# Redesigning a minibinder against a Shewanella N-acetyltransferase

The target was a RimJ/RimL family N-acetyltransferase from Shewanella, possibly a single domain of the full protein. Its site combined a loop-rich, largely nonpolar patch with strands bearing tryptophans and glutamates.

Target sequence: MTSVSLLPWRLARLQLRQLRPDDISPFHGYRSDPRVARLQGWTPYTLSQSEAFINEQSRLVFPQAGTWQQLALALVANDKLIGDVGIWLADTFTEAEFGLSITYNAQGQRYGTEAVSGVIALLFAATPVQRIIACTDHRNTACINALSRADMTLEVSREAQYKGEICQELQFAITRQDFEQR

Starting binder, 70 residues in three helices: NKEAAKKKFDEFAEKMEEFRASGKSNDEFREFMRQLYEEFHEFLEENGIKPYPSEEEKERRREFRRRYFQ

Co-folded model of the target and the binder:
């Protein structure tokens, strides 16, 4: 099996890279923060959950189909973890979904916009997917703006259940064709 | 059919790595990748593999998202 060696994927201020055990502490810092979890579908993590997650994810080889893989979102300047990007690839490598989490104190600096643009470029460069989707709570204005700035368009609005509550989930998409025409 | 797509993807990835190691420009890489993309999708079509995930796969994706990413 030949691995794809496009990581680390460097952007202006951020890089996407494989998670590693040294990321446990900063990962737990934001994954246990209810301010970060507020509009996400996950509940704050215990330390044990954070350790298990990072240890499992650090052993995965990107990209893989049929599972959620998480990549570190880290500052280029000092390799500090500030978030993560989850990626799902269809079994036939035709479609991807992604989502992201960013530590509270790094929010509001347009890291989300940079990350969205970067993961789209990475997925189209590393895989043969025809389209990429992302889903967010309709109240998550920061995420909606970041997706729109990356040229994704709203295609579906549906009722969903986040942490036992009914909400409106927005699904955004971008096709390879649209991406290549930019 | 997912085994066939996985095998074709491994071939795709190998070709991509060989091209990156060749030291060619980013523009040449983009054009090469367009050709690989087209080859991959022709393979799917020729083998009757649907170009979209099944409803069962979409449900599994959402369930995993709830546990690990959500």
């Amino acid at each position: 099996m030949t691995s794809v060696s496009l990581l680390p994927w460097r952007l202006a201020r951020l890089q996407l890279r494989q998670l590693r055990p040294d990321d446990i502490s900063p990962f737990h810092g934001y994954r246990s923060d209810p301010r970060v979890a507020r509009l996400q579908g996950w509940t704050p993590y215990t330390l044990s959950q954070s350790e298990a997650f990072i240890n499992e994810q650090s052993r995965l080889v990107f990209p893989q189909a049929g599972t959620w893989q998480q990549l570190a979102l880290a500052l280029v300047a000092n390799d500090k973890l500030i978030g993560d990007v989850g990626i799902w690839l269809a079994d036939t490598f035709t479609e991807a979904e992604f989502g992201l989490s960013i530590t509270y104190n790094a929010q509001g600096q347009r890291y989300g916009t940079e990350a969205v643009s970067g993961v789209i470029a990475l997925l189209f460069a590393a895989t043969p997917v025809q389209r990429i989707i992302a889903c967010t709570d309709h109240r998550n204005t920061a995420c909606i703006n970041a997706l729109s700035r990356a040229d994704m368009t709203l295609e579906v609005s549906r009722e969903a259940q986040y942490k036992g509550e009914i909400c409106q989930e927005l699904q955004f998409a971008i096709t390879r064709q649209d991406f290549e025409q930019r | 059919n997912k085994e066939a797509a996985k095998k074709k993807f491994d071939e795709f990835a190998e070709k991509m790595e060989e091209f990156r190691a060749s030291g060619k420009s980013n523009d040449e890489f983009r054009e090469f990748m367009r050709q690989l993309y087209e080859e991959f999708h022709e393979f799917l079509e020729e083998n009757g593999i649907k170009p979209y995930p099944s409803e069962e796969e979409k449900e599994r994706r959402r369930e995993f998202r709830r546990r690990y990413f959500q």

All structures and binding effects here were computed rather than measured, and may be mistaken.

At the start, binder helices 1 and 2 covered target Phe93 and Pro128, while helix 3 lay across target Trp68, Trp88, Glu95 and Glu97. Each candidate was made from and compared with the best design so far, called the parent.

## Candidate 1: M16R/F69G

The binder was modified through M16R/F69G, and its predicted affinity rose. In helix 1, Arg16 kept methionine's contact with target Ala126, hydrogen-bonded to that residue's backbone and reached target Leu6. In the binder's tail, Gly69 traded phenylalanine's packing against target Trp68 and Gln70 for a backbone hydrogen bond to target Arg31. Either replacement could explain the gain, and both were carried forward.

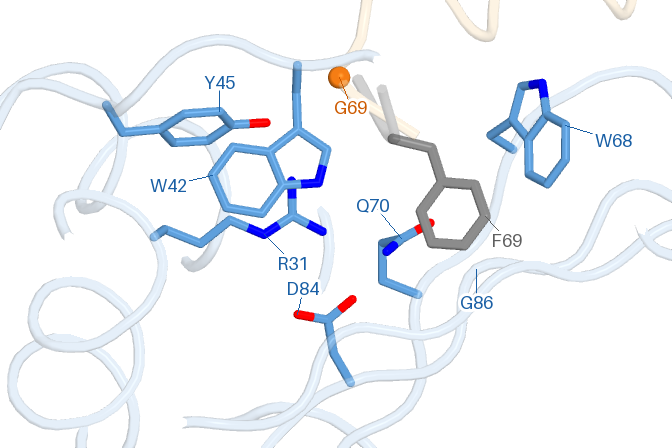
F69G near target Arg31, Trp68 and Gln70, with the old side chain gray, the new residue orange and target residues blue. Each close-up shows one of several predicted models, with close polar atoms joined by dashes; some don't hold up in repeat predictions, and the text doesn't count them.

## Candidate 2: N1I/P51S/P53R/R61Y

The model estimated that N1I/P51S/P53R/R61Y greatly diminished binding. In helix 3, Tyr61 still lay against target Trp68 and Trp88 but lost arginine's salt bridges to target Glu95 and Glu97. Binder Arg53 paired with those glutamates instead, apparently without compensating. Binder positions 1 and 51 had little or no contact either way.

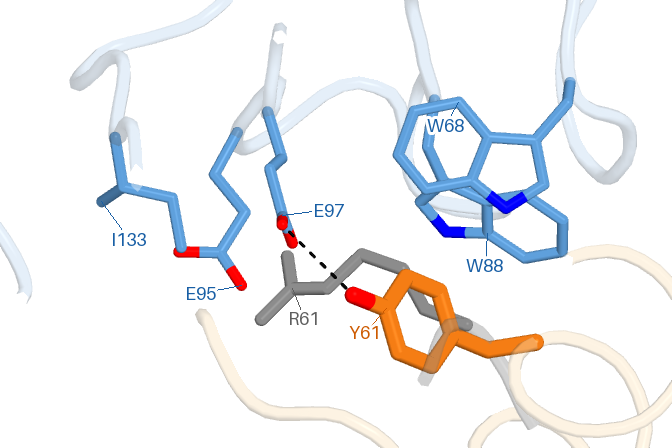
R61Y among target Trp68, Trp88, Glu95 and Glu97.

## Candidate 3: L44F/P51A/Y52F/E57L

By the model's reckoning, L44F/P51A/Y52F/E57L was a far weaker binder than the parent. It could not be placed reliably, so its contacts were unknown. Binder Glu57, in helix 3, had touched target Ala90 and hydrogen-bonded to the backbone of target Asp91, which a leucine side chain cannot do. The other replaced residues had only grazed the target.

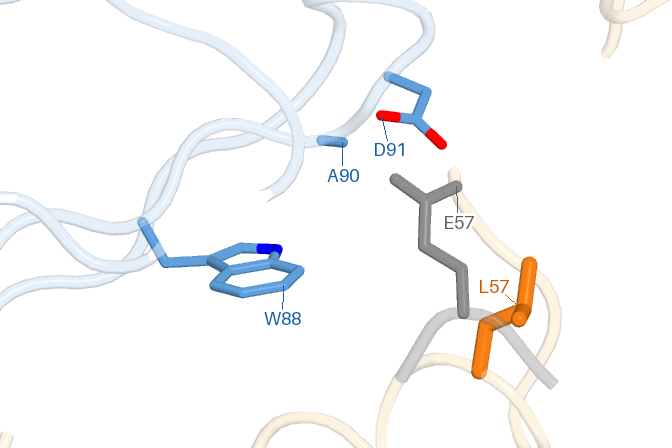
E57L beside target Trp88, Ala90 and Asp91.

## Candidate 4: F9V/I49V

When F9V/I49V was introduced into the parent, predicted binding declined sharply, leaving no dependable bound structure. Binder Phe9, in helix 1, had nestled among target Pro63, Phe93, Thr127 and Pro128, while binder loop residue Ile49 met target Thr92. The smaller valines may have left these surfaces poorly covered.

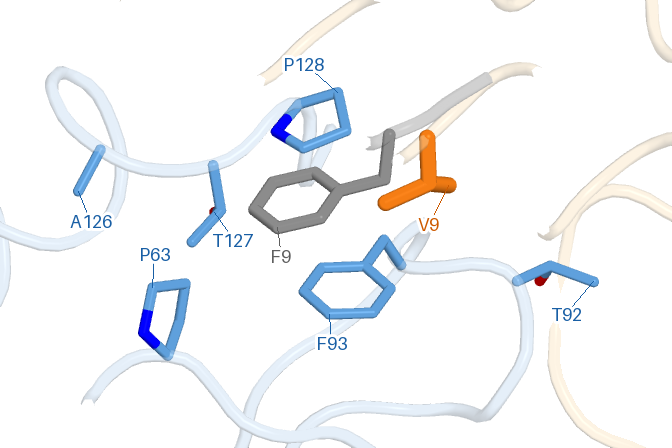
F9V with target Pro63, Phe93, Thr127 and Pro128.

## Candidate 5: F9I/R16V/E57Y/R65Y

With F9I/R16V/E57Y/R65Y in place, computed binding was much weaker than for the parent, and the binder's placement was uncertain. The replacements removed its Phe9 ring, its hydrogen-bonding Arg16 and Glu57 side chains, and the helix 3 Arg65 charge that had paired with target Glu97 and Glu169. No single loss could be blamed.

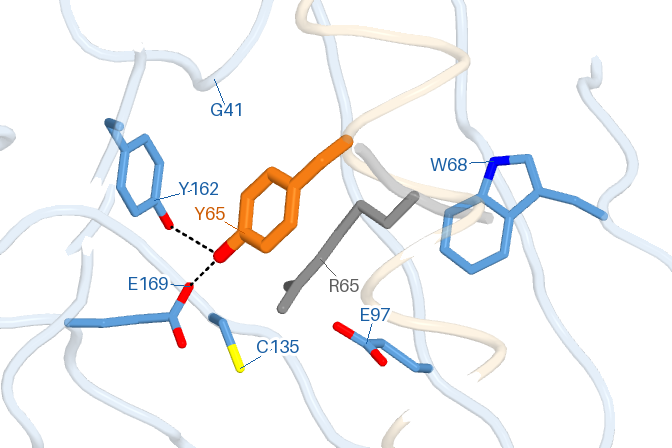
R65Y near target Trp68, Glu97 and Glu169.

## Candidate 6: F9W/P53K

For F9W/P53K, the predicted verdict was strongly destabilizing for binding. No trustworthy complex emerged. Tryptophan may have been too bulky for the space binder Phe9 filled. Alternatively, the binder's loop may have needed the rigidity of Pro53, which had rested against target Glu95.

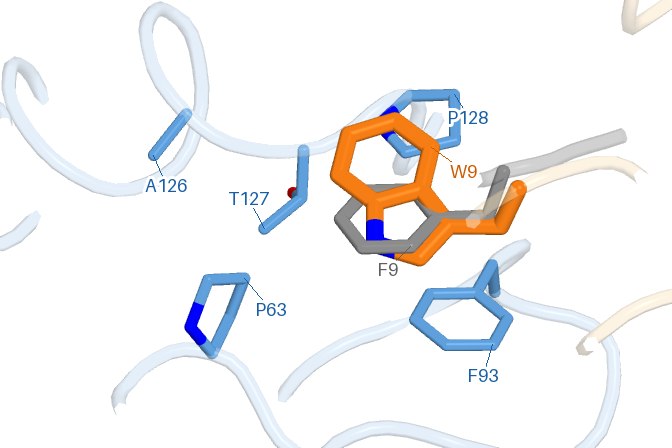
F9W beside target Pro63, Phe93 and Pro128.

## Candidate 7: R16D/Y37R

R16D/Y37R modified the binder, and its predicted affinity held about steady. Binder Asp16 lost arginine's contacts with target Leu6 and Ala126. In helix 2, Arg37 gave up tyrosine's contact with target Gln130 but formed a salt bridge to target Glu180, despite the nearby positive charge of target Arg176. Gain and loss may have cancelled, and the parent was kept.

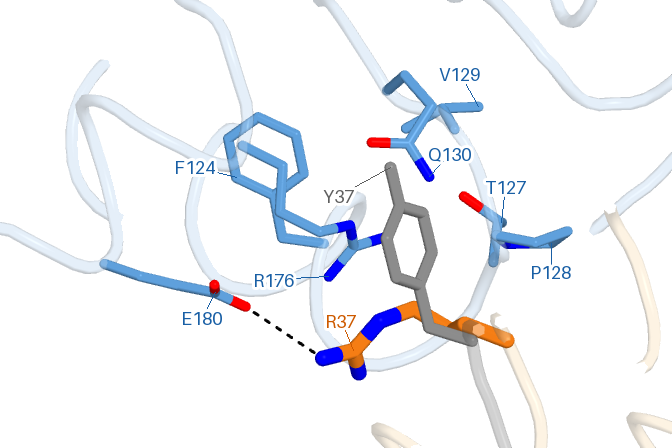
Y37R near target Pro128, Gln130, Arg176 and Glu180.

## Candidate 8: A5G/R61L

The model estimated that A5G/R61L cut binding severely, and it found no convincing arrangement for the pair. Leucine could not reproduce binder Arg61's salt bridges to target Glu95 and Glu97. Glycine removed the binder Ala5 methyl beside target Thr92 and may also have loosened helix 1.

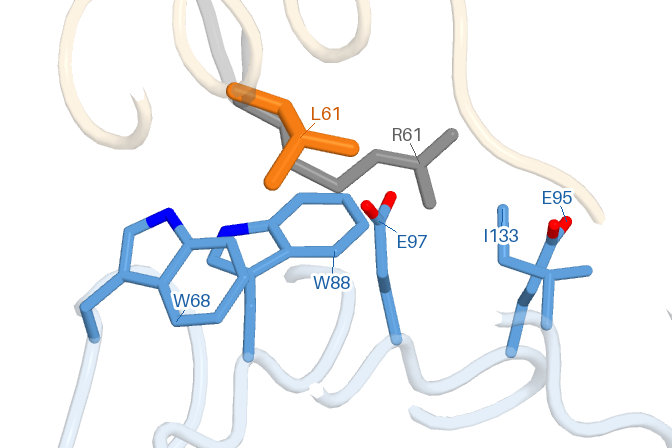
R61L with target Trp68, Trp88, Glu95 and Glu97.

## Candidate 9: E14R/E57S/R61K/R66E

As modelled, E14R/E57S/R61K/R66E was a weaker binder than the parent. Binder Lys61 kept both tryptophan contacts and the bridge to target Glu97, but not the one to Glu95. Binder Ser57 still bonded to the backbone of target Asp91 but left Ala90. Binder Arg60 and Arg65 also lost salt bridges, suggesting a disturbed charge network. Binder positions 14 and 66 made little or no contact.

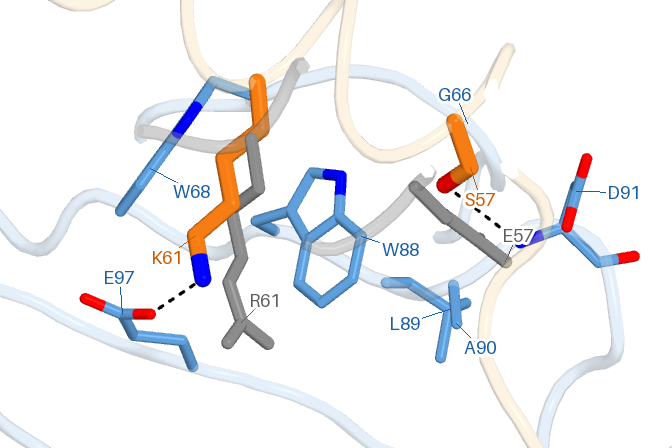
R61K and E57S near target Trp68, Trp88, Asp91 and Glu97.

## Candidate 10: Y37P/L44N

When Y37P/L44N entered the parent, computed binding fell steeply. Binder Pro37 still met target Pro128 and Arg176 but lost Gln130, and binder position 44 remained peripheral. These modest changes hardly explained the drop. Both replacements lay in helix 2, which a proline could plausibly have distorted.

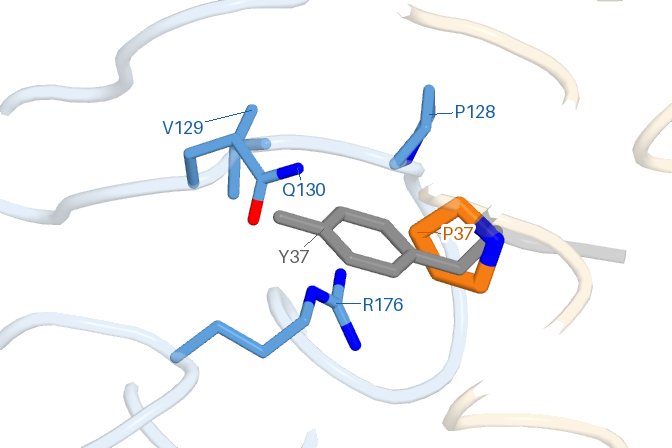
Y37P beside target Pro128, Gln130 and Arg176.

## Candidate 11: P53R/E57N

With P53R/E57N in place, binding was predicted to be far weaker than for the parent. Binder position 53 left target Glu95, and its new arginine sat against target Arg131, probably a repulsive pairing. Binder Asn57 retained none of glutamate's hold on target Ala90 and Asp91.

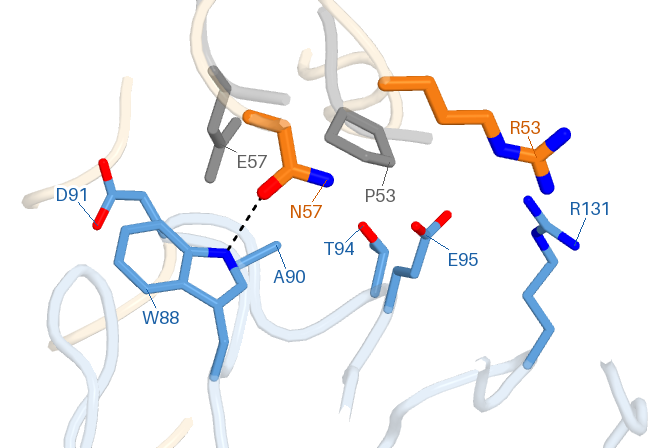
E57N and P53R with target Ala90, Asp91, Glu95 and Arg131.

## Candidate 12: E17R/P53T

The computed verdict on E17R/P53T was heavily destabilizing for binding. In helix 1, Arg17 only brushed target Val4, where glutamate had packed, and binder Arg16 lost target Leu6. Binder Thr53 hydrogen-bonded to target Glu95, but may have lacked proline's stiffening effect. The contacts alone did not account for so large a loss.

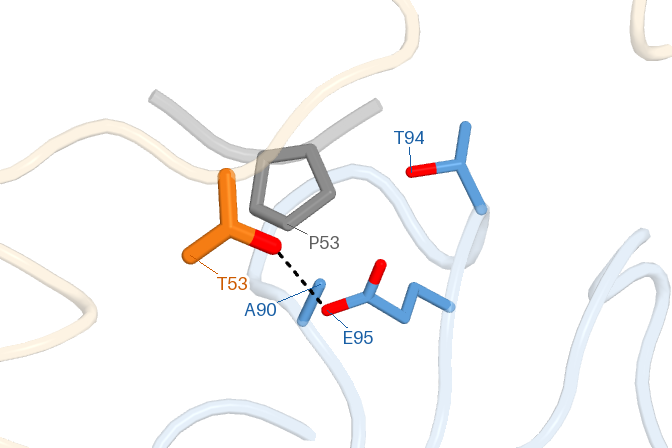
P53T near target Ala90, Thr94 and Glu95.

## Candidate 13: F12W/R66K

The binder was altered through F12W/R66K, and its modelled affinity rose. In helix 1, Trp12 preserved phenylalanine's contacts with target Thr127 and Pro128 and extended to Ala126. Binder position 66 went from skimming target Gln161 to no steady contact. The larger ring seemed the likelier cause, though it was not tested alone. This candidate became the parent.

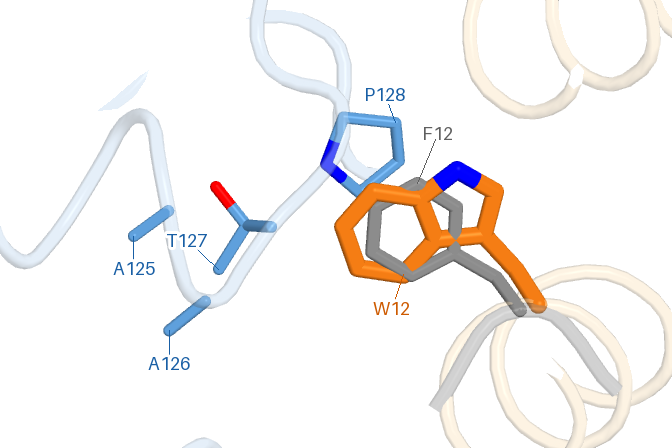
F12W beside target Ala126, Thr127 and Pro128.

## Candidate 14: P51A/R65W

The model estimated that P51A/R65W diminished binding. Binder Trp65 touched target Gly41, Trp68 and Tyr162 but gave up arginine's salt bridges to target Glu97 and Glu169. A backbone hydrogen bond from binder Ala51 to target Thr94 and a new bridge from binder Arg62 to target Glu169 apparently did not make up the difference.

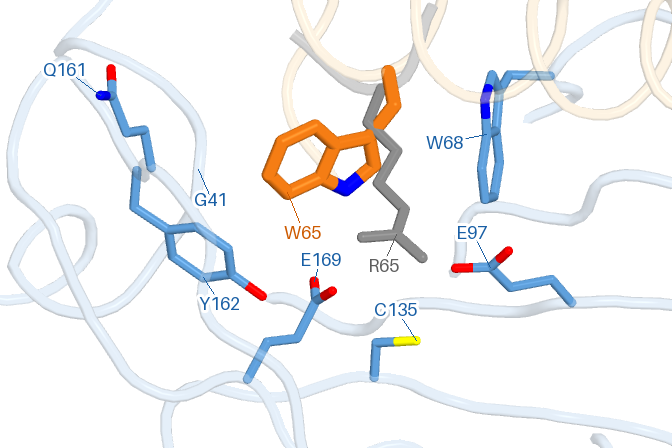
R65W among target Trp68, Glu97, Tyr162 and Glu169.

## Candidate 15: E17A/Y37R/H41Y/Q70N

By the model's reckoning, E17A/Y37R/H41Y/Q70N was a stronger binder than the parent. At the binder's C-terminus, Asn70 left target Gly41 and Trp68 but kept the hydrogen bond to target Gln70. It added bonds to target Asp84, Ser101 and the Gly86 backbone, and settled against target Gly99 and Leu100. The shorter amide seemed to suit these polar groups.

In helix 2, Tyr41 kept histidine's bond to the backbone of target Pro128 and added packing there and at Thr94, while binder Arg37 again bridged to target Glu180. Binder Ala17 exchanged a hydrogen bond to target Ser5 for contact with Val4. The credit could not be divided, and all four replacements were carried forward.

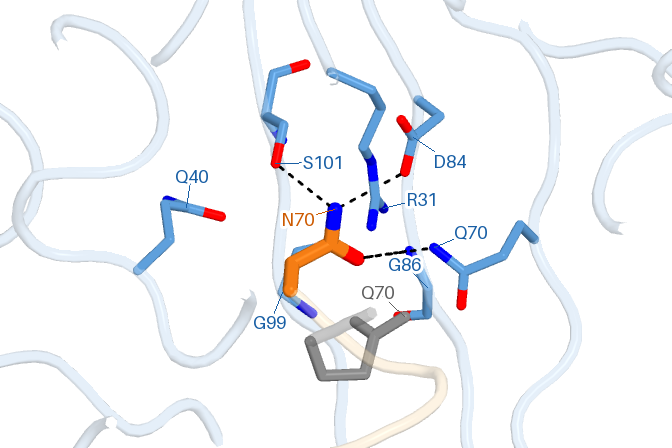
Binder Q70N with target Gln70, Asp84, Gly86 and Ser101.

## Candidate 16: R37Q/Y52L/E57I/Y68F

When R37Q/Y52L/E57I/Y68F was introduced, predicted binding declined. Binder Gln37 swapped the bridge to target Glu180 for a hydrogen bond to the Pro128 backbone. Binder Ile57 lost target Ala90 and Asp91, binder Phe68 lost target Trp68, and binder position 52 stayed marginal. Binder Asn70 also shed part of its network, so the cost may have been spread widely.

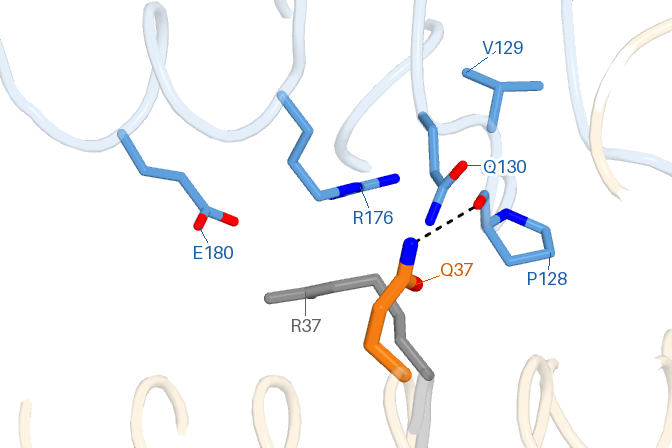
R37Q near target Pro128, Arg176 and Glu180.

## The final design and what this target wants

Candidate 15 was the best overall, carrying F12W/M16R/E17A/Y37R/H41Y/R66K/F69G/Q70N. It was predicted to bind far better than the start, with a confidently modelled interface.

Final sequence: NKEAAKKKFDEWAEKRAEFRASGKSNDEFREFMRQLREEFYEFLEENGIKPYPSEEEKERRREFRKRYGN

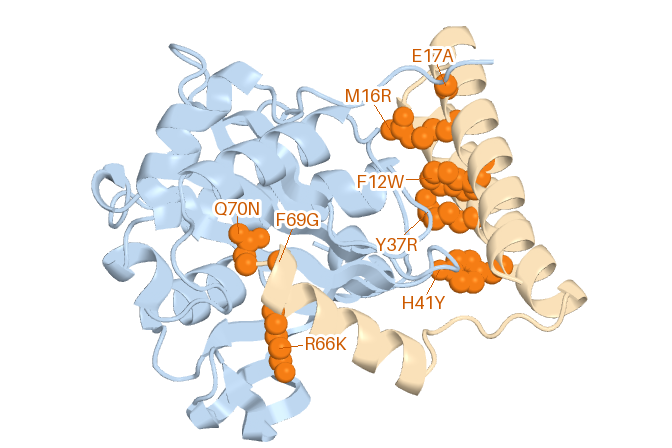
The final complex, with the target pale blue, the binder pale orange and side chains that differ from the start as orange spheres.

Around target Phe93 and Pro128, the predictions favored aromatic coverage from binder Phe9, Trp12, Phe40 and Tyr41. At that patch's edges, they favored binder Arg16 bonding to the target backbone and binder Arg37 reaching target Glu180.

On the strands, they favored binder Arg61 and Arg65, whose long side chains can lie against tryptophan while pairing with glutamates. Binder Pro53 and Glu57 accompanied every improvement, and the preferred tail ended in Gly69 and Asn70, placing a small amide by target Asp84 and Ser101.

The predictions disfavored every candidate that resized binder Phe9, replaced binder Pro53, Glu57, Arg61 or Arg65, or put proline into helix 2. Because replacements always came in groups, these single-position preferences remain inferences.